# Shaping a minibinder against an ArsR-type protein

The target is an HTH arsR-type domain-containing protein from Cyanophyceae.

Target sequence: MQQPTAIPASSGPLQNQQATLLLKALADPHRQRILLCLASGERCVCELTGALNLAQSKLSFHLRVLKESGLLADRQSGRWIYYRLQPDAIEALQHWLGELREQCGTAAKPCQD

Starting binder sequence: NSYYNPAYNPFEGDGGNEEIFAELEQLMKDDDSDEMKIEQLEFMYEQAMKRPKKFAEAIAEIQRLLRILRARQ

Folding the sequences together gives this model.
């Protein structure tokens, strides 16, 4: 059974603390590689180990960081553990970035002398 | 079948201190920043402390490496 993520599914805009957690999770080259491996679908830990060439404790560390951020969920099926990207976390981050983009073109009021 | 645990690492399976020392050696050679290495070592310490008698040697080495890296900060 999948566990609930730290980011509520489709419940509203990201809070500042949640945005920081997601951004920190993305700001690492190993975690970026993990996310890219999972962009095409769910993978088991053995597939990630083979694809990334990371020591097992290092992979476990990064998977924990990604899971705690809400970017990943896991499931156990028999003896296998699978990881998947959480679309709601991606969507929430996209929305947060979109809000930044929406108002960046607003001209400033002229300063007074 | 420790490979299938979501929190799997050498601390959760049948492996012992020798496998941990191999990972510690590689960690210190890795191209990661000292800050990232400290975070990884803190994670490994947490895992080893779940079975401190079994991993007493690894714990001591992790603590030694943490002292070295923290002194460089």
């Amino acid at each position: 059974m999948q566990q609930p993520t730290a980011i509520p599914a489709s419940s509203g805009p990201l809070q500042n603390q949640q945005a920081t957690l997601l951004l920190k999770a993305l700001a690492d080259p190993h975690r970026q590689r993990i996310l890219l491996c999972l962009a095409s679908g769910e993978r088991c830990v053995c597939e990630l180990t083979g694809a990334l060439n990371l020591a097992q404790s290092k992979l476990s560390f990064h998977l924990r960081v990604l899971k705690e951020s809400g970017l990943l969920a896991d499931r156990q099926s028999g003896r296998w553990i699978y990881y998947r990207l959480q679309p709601d976390a991606i969507e929430a981050l996209q929305h947060w970035l979109g809000e930044l983009r929406e108002q960046c073109g607003t001209a400033a009021k002229p300063c007074q002398d | 079948n420790s490979y299938y645990n979501p929190a799997y690492n050498p601390f959760e399976g049948d492996g012992g201190n020798e496998e941990i020392f191999a990972e510690l050696e590689q960690l210190m050679k890795d191209d990661d920043s000292d800050e990232m290495k400290i975070e990884q070592l803190e994670f490994m310490y947490e895992q080893a402390m779940k079975r401190p008698k079994k991993f007493a040697e690894a714990i001591a080495e992790i603590q030694r490496l943490l002292r070295i890296l923290r002194a460089r900060q």

All structures and binding outcomes here are computer predictions, not measurements.

## 1. Positions 43 and 63

F to Y at position 43, with Q to K at position 63: essentially no change in predicted binding. On the binder's second helix, F43 lies against target S60, F61 and R64. Tyrosine keeps those contacts and adds a hydrogen bond to S60, while position 63, on the third helix, has no lasting contact before or after. The site appears to accept a hydroxyl on the ring, but the starting sequence remains the working design.

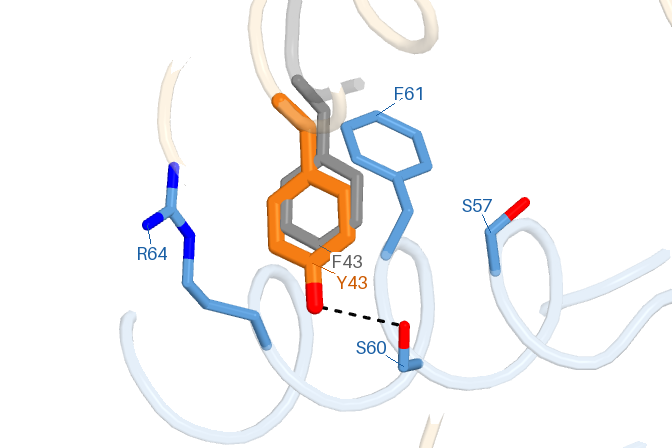
F to Y at position 43, with the old side chain gray, the new one orange, and target S57, S60, F61 and R64 blue. Dashes in these pictures mark polar contacts in a single prediction; only those that persist from model to model count as bonds in the text.

## 2. Position 67

Grafting R to K at position 67 onto the working design leaves its predicted grip about the same. Neither side chain engages the target steadily from this spot on the third helix, and both are positively charged. The mutation is not kept.

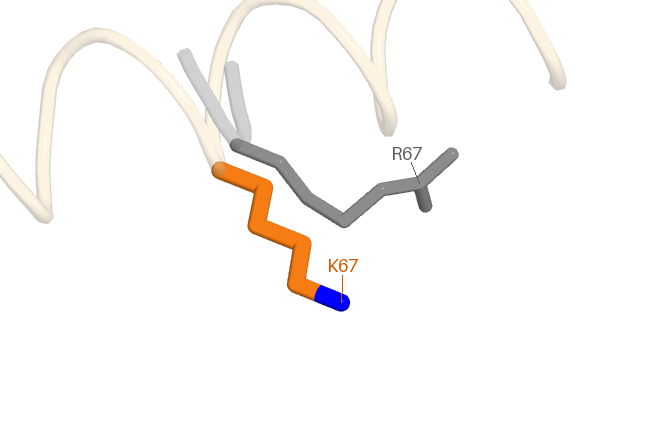
R to K at position 67, with no target residue near enough to show.

## 3. Positions 3 and 43

Two changes are made to the binder: Y to H at position 3 and F to M at position 43. The predicted outcome is a steep decline, with no reliable bound arrangement. Loop residue Y3 has no steady partner, so suspicion falls on replacing the flat ring against target F61 and R64 with a flexible chain. Either mutation could contribute, however, and both are dropped.

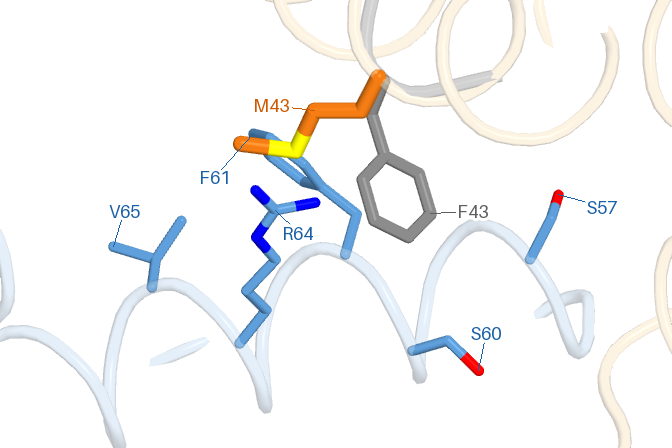
F to M at position 43, overlaid on the earlier pose beside target S57, S60, F61, R64 and V65.

## 4. Positions 9 and 32

Our reading of N to V at position 9 with D to Y at position 32: a large loss in predicted affinity. Binder N9 only grazes target S60, whereas loop residue D32 hydrogen-bonds to target H30 and forms a salt bridge with K58. Tyrosine removes that charge and adds bulk. This is a plausible cause, although the variant's placement is uncertain and the two effects cannot be separated.

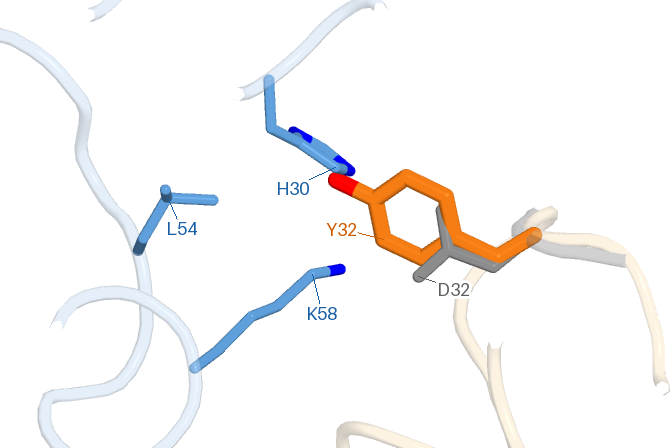
D to Y at position 32, overlaid on the earlier pose near target H30, L54 and K58.

## 5. Position 7

Predicted binding after A to P at position 7 is about the same. In the binder's opening loop, alanine brushes target S60, while proline rests against target I81. A new nonpolar contact need not bring a net gain, and the working design keeps A7.

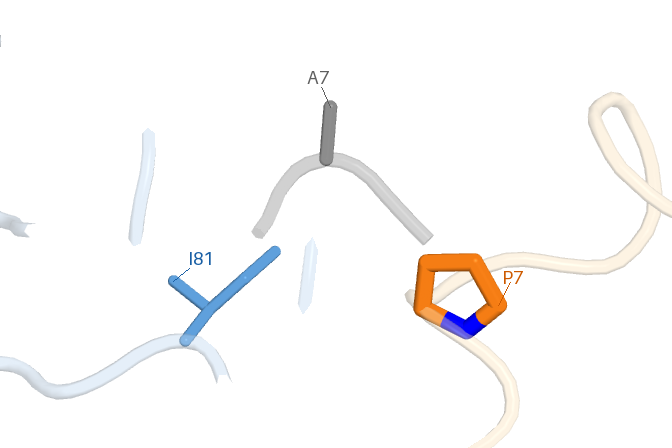
A to P at position 7 beside target I81, with the old binder overlaid on the new pose.

## 6. Positions 32 and 44

D to P at position 32, with M to R at position 44: a far worse binder in the prediction. No dependable complex emerges. Proline cannot reproduce the salt bridge from D32 to target K58. On the second helix, arginine replaces a methionine that rests on target S57, and may bring positive charge near that same lysine. Either change could spoil the electrostatic match.

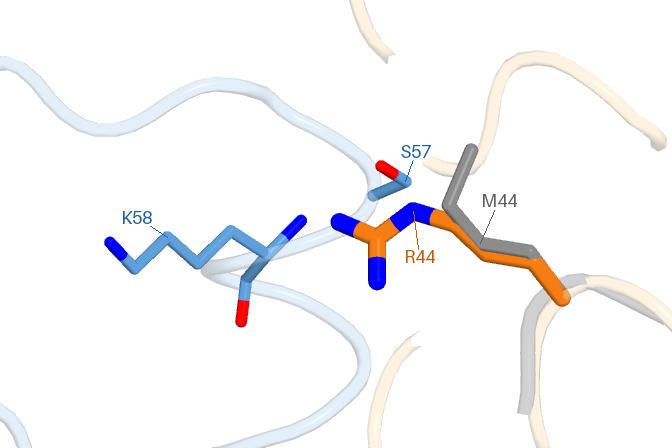
M to R at position 44, overlaid on the earlier pose near target S57 and K58.

## 7. Position 43

Putting F to W at position 43 into the working design greatly loosens its predicted grip. Tryptophan is still aromatic, yet the binder no longer settles convincingly on the target. The likely reading is that the space bounded by target S60, F61 and R64 suits a single ring and fits a larger, fused pair poorly.

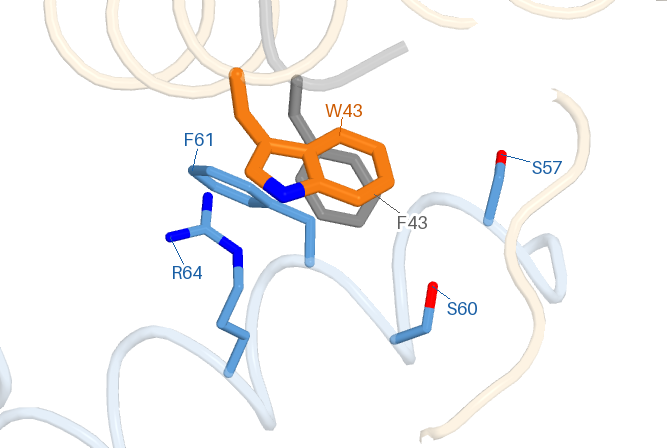
F to W at position 43, with target S57, S60, F61 and R64.

## 8. Position 43

One change is made to the binder: V takes the place of F at position 43. Predicted binding declines, and the bound position becomes uncertain. Valine is probably too short to cover target S60, F61 and R64 as the ring does. It also branches close to the backbone, which generally suits a helix poorly.

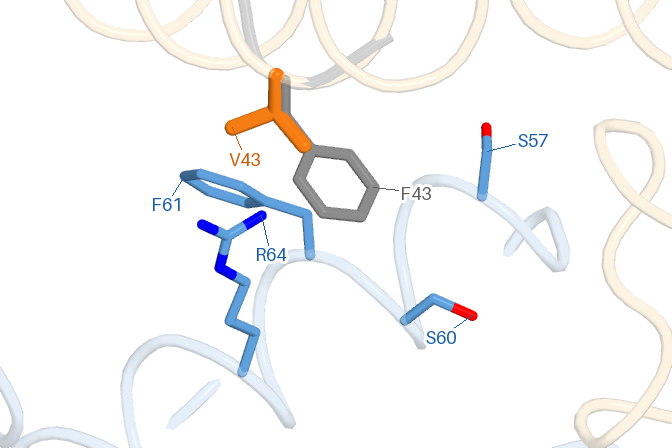
F to V at position 43, overlaid on the earlier pose with target S57, S60, F61 and R64.

## 9. Position 43

For F to L at position 43, the expectation is a large loss of affinity. Leucine is hydrophobic and comfortable in helices, yet gives no trustworthy complex. This suggests that the patch around target F61 and R64 needs the size and flat face of a six-membered ring. The contacts do not explain why leucine fares worse than valine.

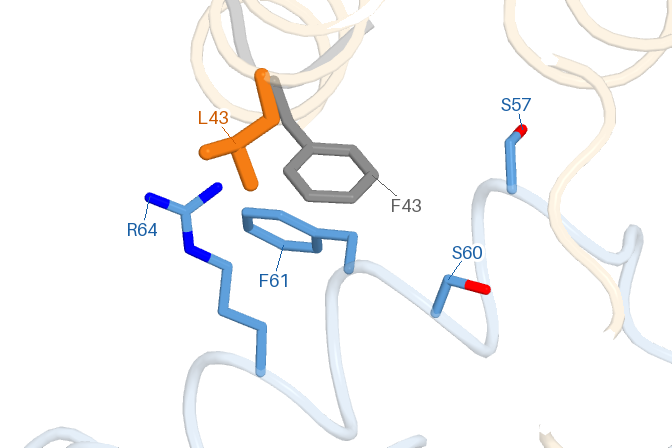
F to L at position 43, overlaid on the earlier pose with target S57, S60, F61 and R64.

## 10. Position 30

Binding after D to E at position 30 is predicted to be weaker. D30 sits in the loop between the binder's first two helices and, like D32, forms a salt bridge with target K58. Glutamate keeps the charge but is one carbon longer, and its contacts cannot be assigned reliably. Charge alone seems insufficient, so reach or loop geometry probably matters too.

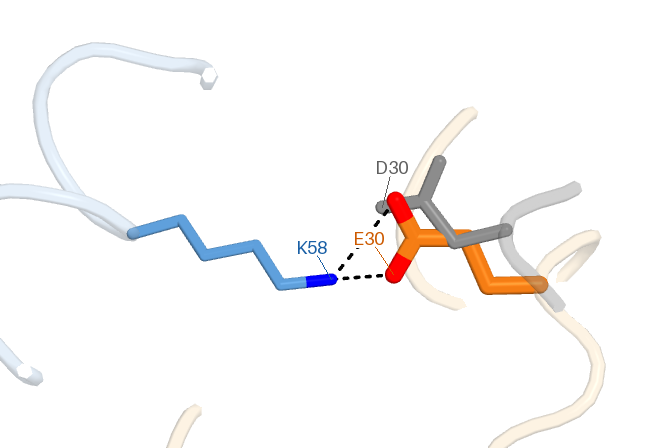
D to E at position 30, with target K58.

## 11. Position 46

E to Q at position 46: a worse binder by prediction. On the second helix, E46 forms a salt bridge with target R64, the arginine that also lies against binder F43. Glutamine has nearly the same shape but no charge, and the complex becomes uncertain. The loss therefore points to the value of the charge pair.

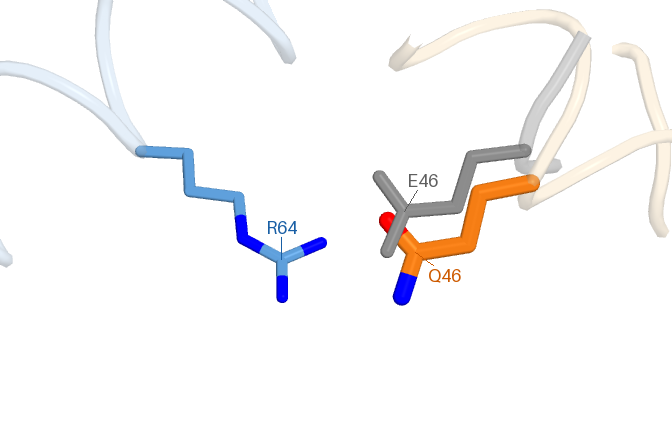
E to Q at position 46, with target R64.

## 12. Position 23

Introducing E to Q at position 23 loosens the working design's modelled grip. From the first helix, E23 rests against target A55 and S57 and hydrogen-bonds to the backbone of Q56 and S57, as well as the S57 side chain. The variant has no well-defined placement. A carboxylate accepts hydrogen bonds through both oxygens, so replacing it with a neutral amide probably weakens this network.

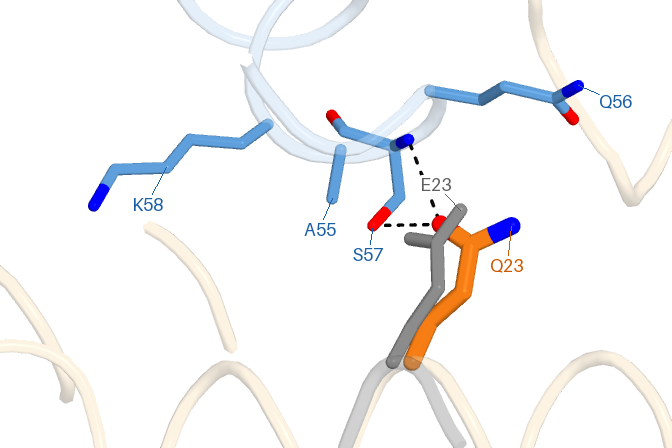
E to Q at position 23, with target A55, Q56, S57 and K58.

## 13. Position 30

The binder receives D to W at position 30. The computed outcome is a decline in binding. Tryptophan cannot form the salt bridge to target K58, and no convincing alternative arrangement appears. Together with the glutamate variant, this suggests a preference for a side chain that is both short and acidic.

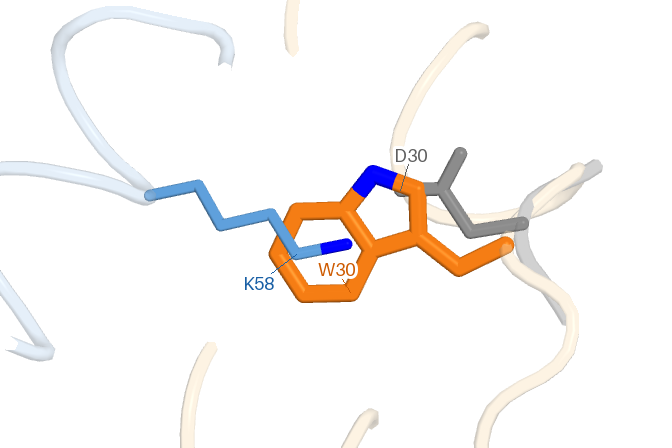
D to W at position 30, overlaid on the earlier pose beside target K58.

## 14. Positions 9 and 39

Our reading of N to S at position 9 with E to Y at position 39: a large drop in expected affinity. Binder N9 has only a glancing contact with target S60, while E39, on the second helix, lies against target F61. Tyrosine might crowd that ring, or serine might alter the opening loop. With two mutations and no reliable complex, the cause stays open.

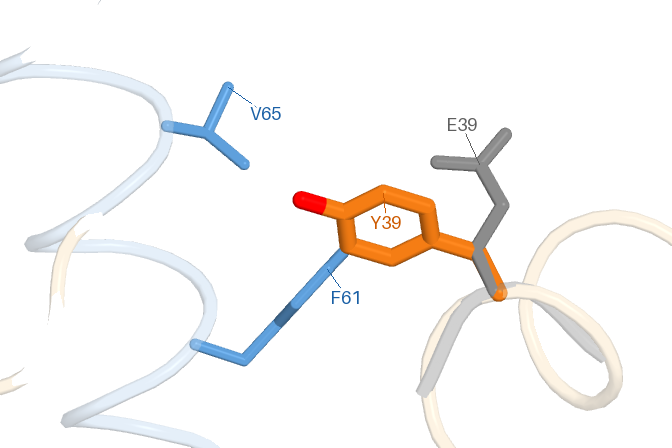
E to Y at position 39, overlaid on the earlier pose near target F61 and V65.

## 15. Position 5

Modelled binding after N to L at position 5 is much weaker. N5 has no steady target contact and the variant cannot be placed with confidence, so contacts offer no explanation. Asparagine often stabilizes turns by hydrogen-bonding to nearby backbone, and it may play such a role in the binder's opening loop.

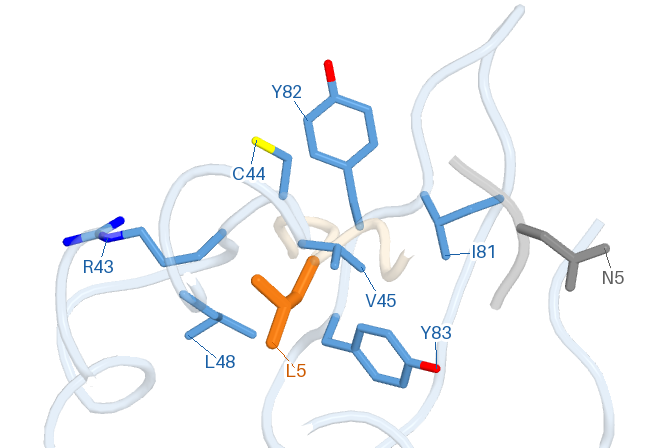
N to L at position 5, overlaid on the earlier pose near target residues including V45, L48, I81 and Y83.

## 16. Positions 4 and 30

Y to G at position 4, with D to F at position 30: a much poorer predicted binder. Glycine removes the ring that lies against target W80 and makes the loop more flexible, while phenylalanine removes a charge partner of target K58. No clear bound arrangement remains. The result agrees with the other losses at position 30, though each mutation's share is unknown.

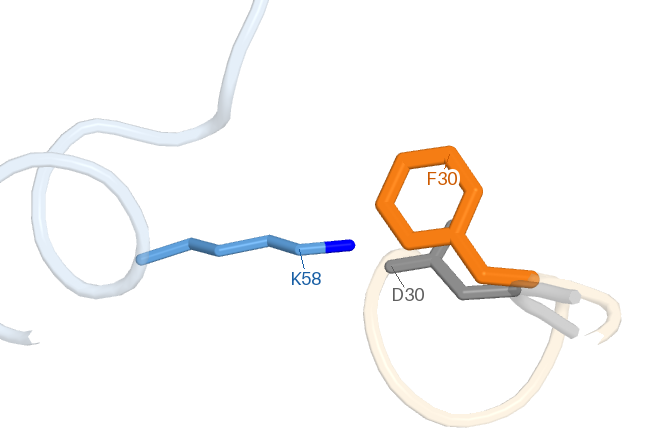
D to F at position 30, overlaid on the earlier pose beside target K58.

## 17. Positions 9 and 43

Grafting N to Y at position 9 and F to L at position 43 onto the working design sharply loosens its predicted grip. Leucine alone already causes a large loss at the site formed by target S60, F61 and R64. A larger side chain at binder position 9, near S60, brings no evident rescue, and the placement is again uncertain. The working design is still the starting sequence.

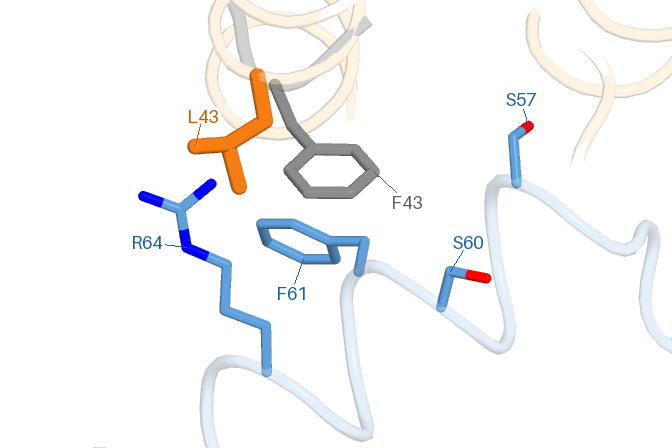
F to L at position 43, overlaid on the earlier pose among target S57, S60, F61 and R64.

## 18. Position 14

A change is made to the binder: D to F at position 14. The outcome for predicted binding is a large improvement. D14 has no steady target contact and F14 only brushes target Q56, which seems too little to explain the gain.

Contacts shift elsewhere in the same loop: binder A7 now meets target V45, Y8 moves its packing from target Q56 to I81, and P10 gains target S60. Binder E23 stops packing against target S57 but keeps its hydrogen bonds. Exchanging a charge for a hydrophobic ring may favor a loop shape that fits the target better. This variant becomes the working design.

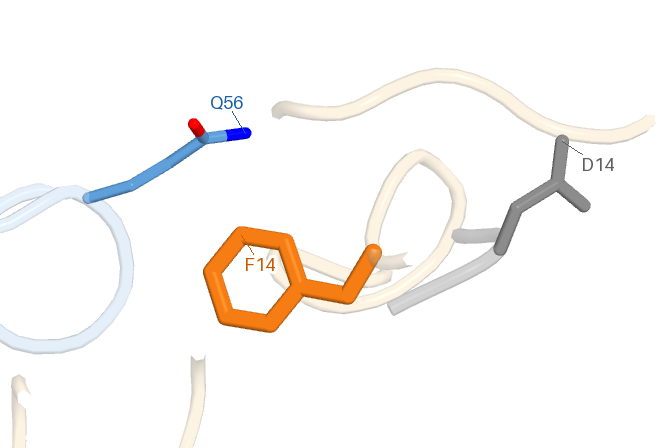
D to F at position 14, with target Q56.

## 19. Positions 43 and 56

Our reading of F to Y at position 43 with A to P at position 56: a gain in predicted affinity. In the working design, F43 touches target S57, S60, F61 and R64. Tyrosine keeps the last three and adds a hydrogen bond to S60. Binder position 56, on the third helix, has no steady target contact either way, and the contacts of binder A7 with target V45 and binder Y8 with target I81 disappear.

The hydrogen bond is a tempting explanation, but it also forms in variant 1 without a gain. Proline may matter through the binder's own shape, so neither mutation earns sole credit. Both are carried forward.

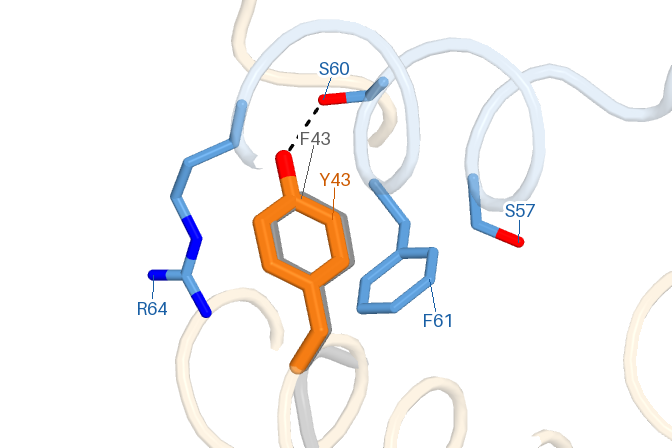
F to Y at position 43, with target S57, S60, F61 and R64.

## The resulting design

Variant 19 is the best overall, with a confidently modelled interface and far better predicted binding than the start. It carries D to F at position 14, F to Y at position 43 and A to P at position 56.

Final binder sequence: NSYYNPAYNPFEGFGGNEEIFAELEQLMKDDDSDEMKIEQLEYMYEQAMKRPKKFPEAIAEIQRLLRILRARQ

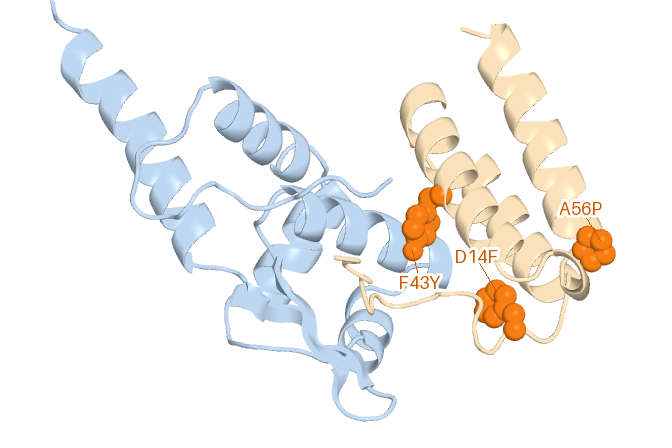
The whole final complex, with the target pale blue, the binder pale orange and the side chains that differ from the start as orange spheres.

## What this target wants from a binder

The predictions favor a single aromatic ring, F or Y, at binder position 43, against target S60, F61 and R64. Tryptophan, leucine and valine all do worse. Around it, binder M36, E39 and Q40 lie against target F61, and M44 meets target S57, although none of these four is tested alone.

They also favor precisely placed acids: binder D30 and D32 for target K58, E46 for target R64, and E23 for the hydrogen bonds at target Q56 and S57. Avoid neutralizing E23 or E46, or enlarging D30. The case for D32 is less direct, since it changes only in paired mutations, and in the final model it sits near the like charge of target D28.

Finally, the predictions are sensitive to the binder's opening loop. In the final design, Y8 rests on target V45 and S60 and hydrogen-bonds to Q56, while binder P10 and F11 cover target S57. Phenylalanine is strongly favored over aspartate at position 14, and asparagine over leucine at position 5, so avoid treating these loop positions as free to vary merely because they make little contact with the target.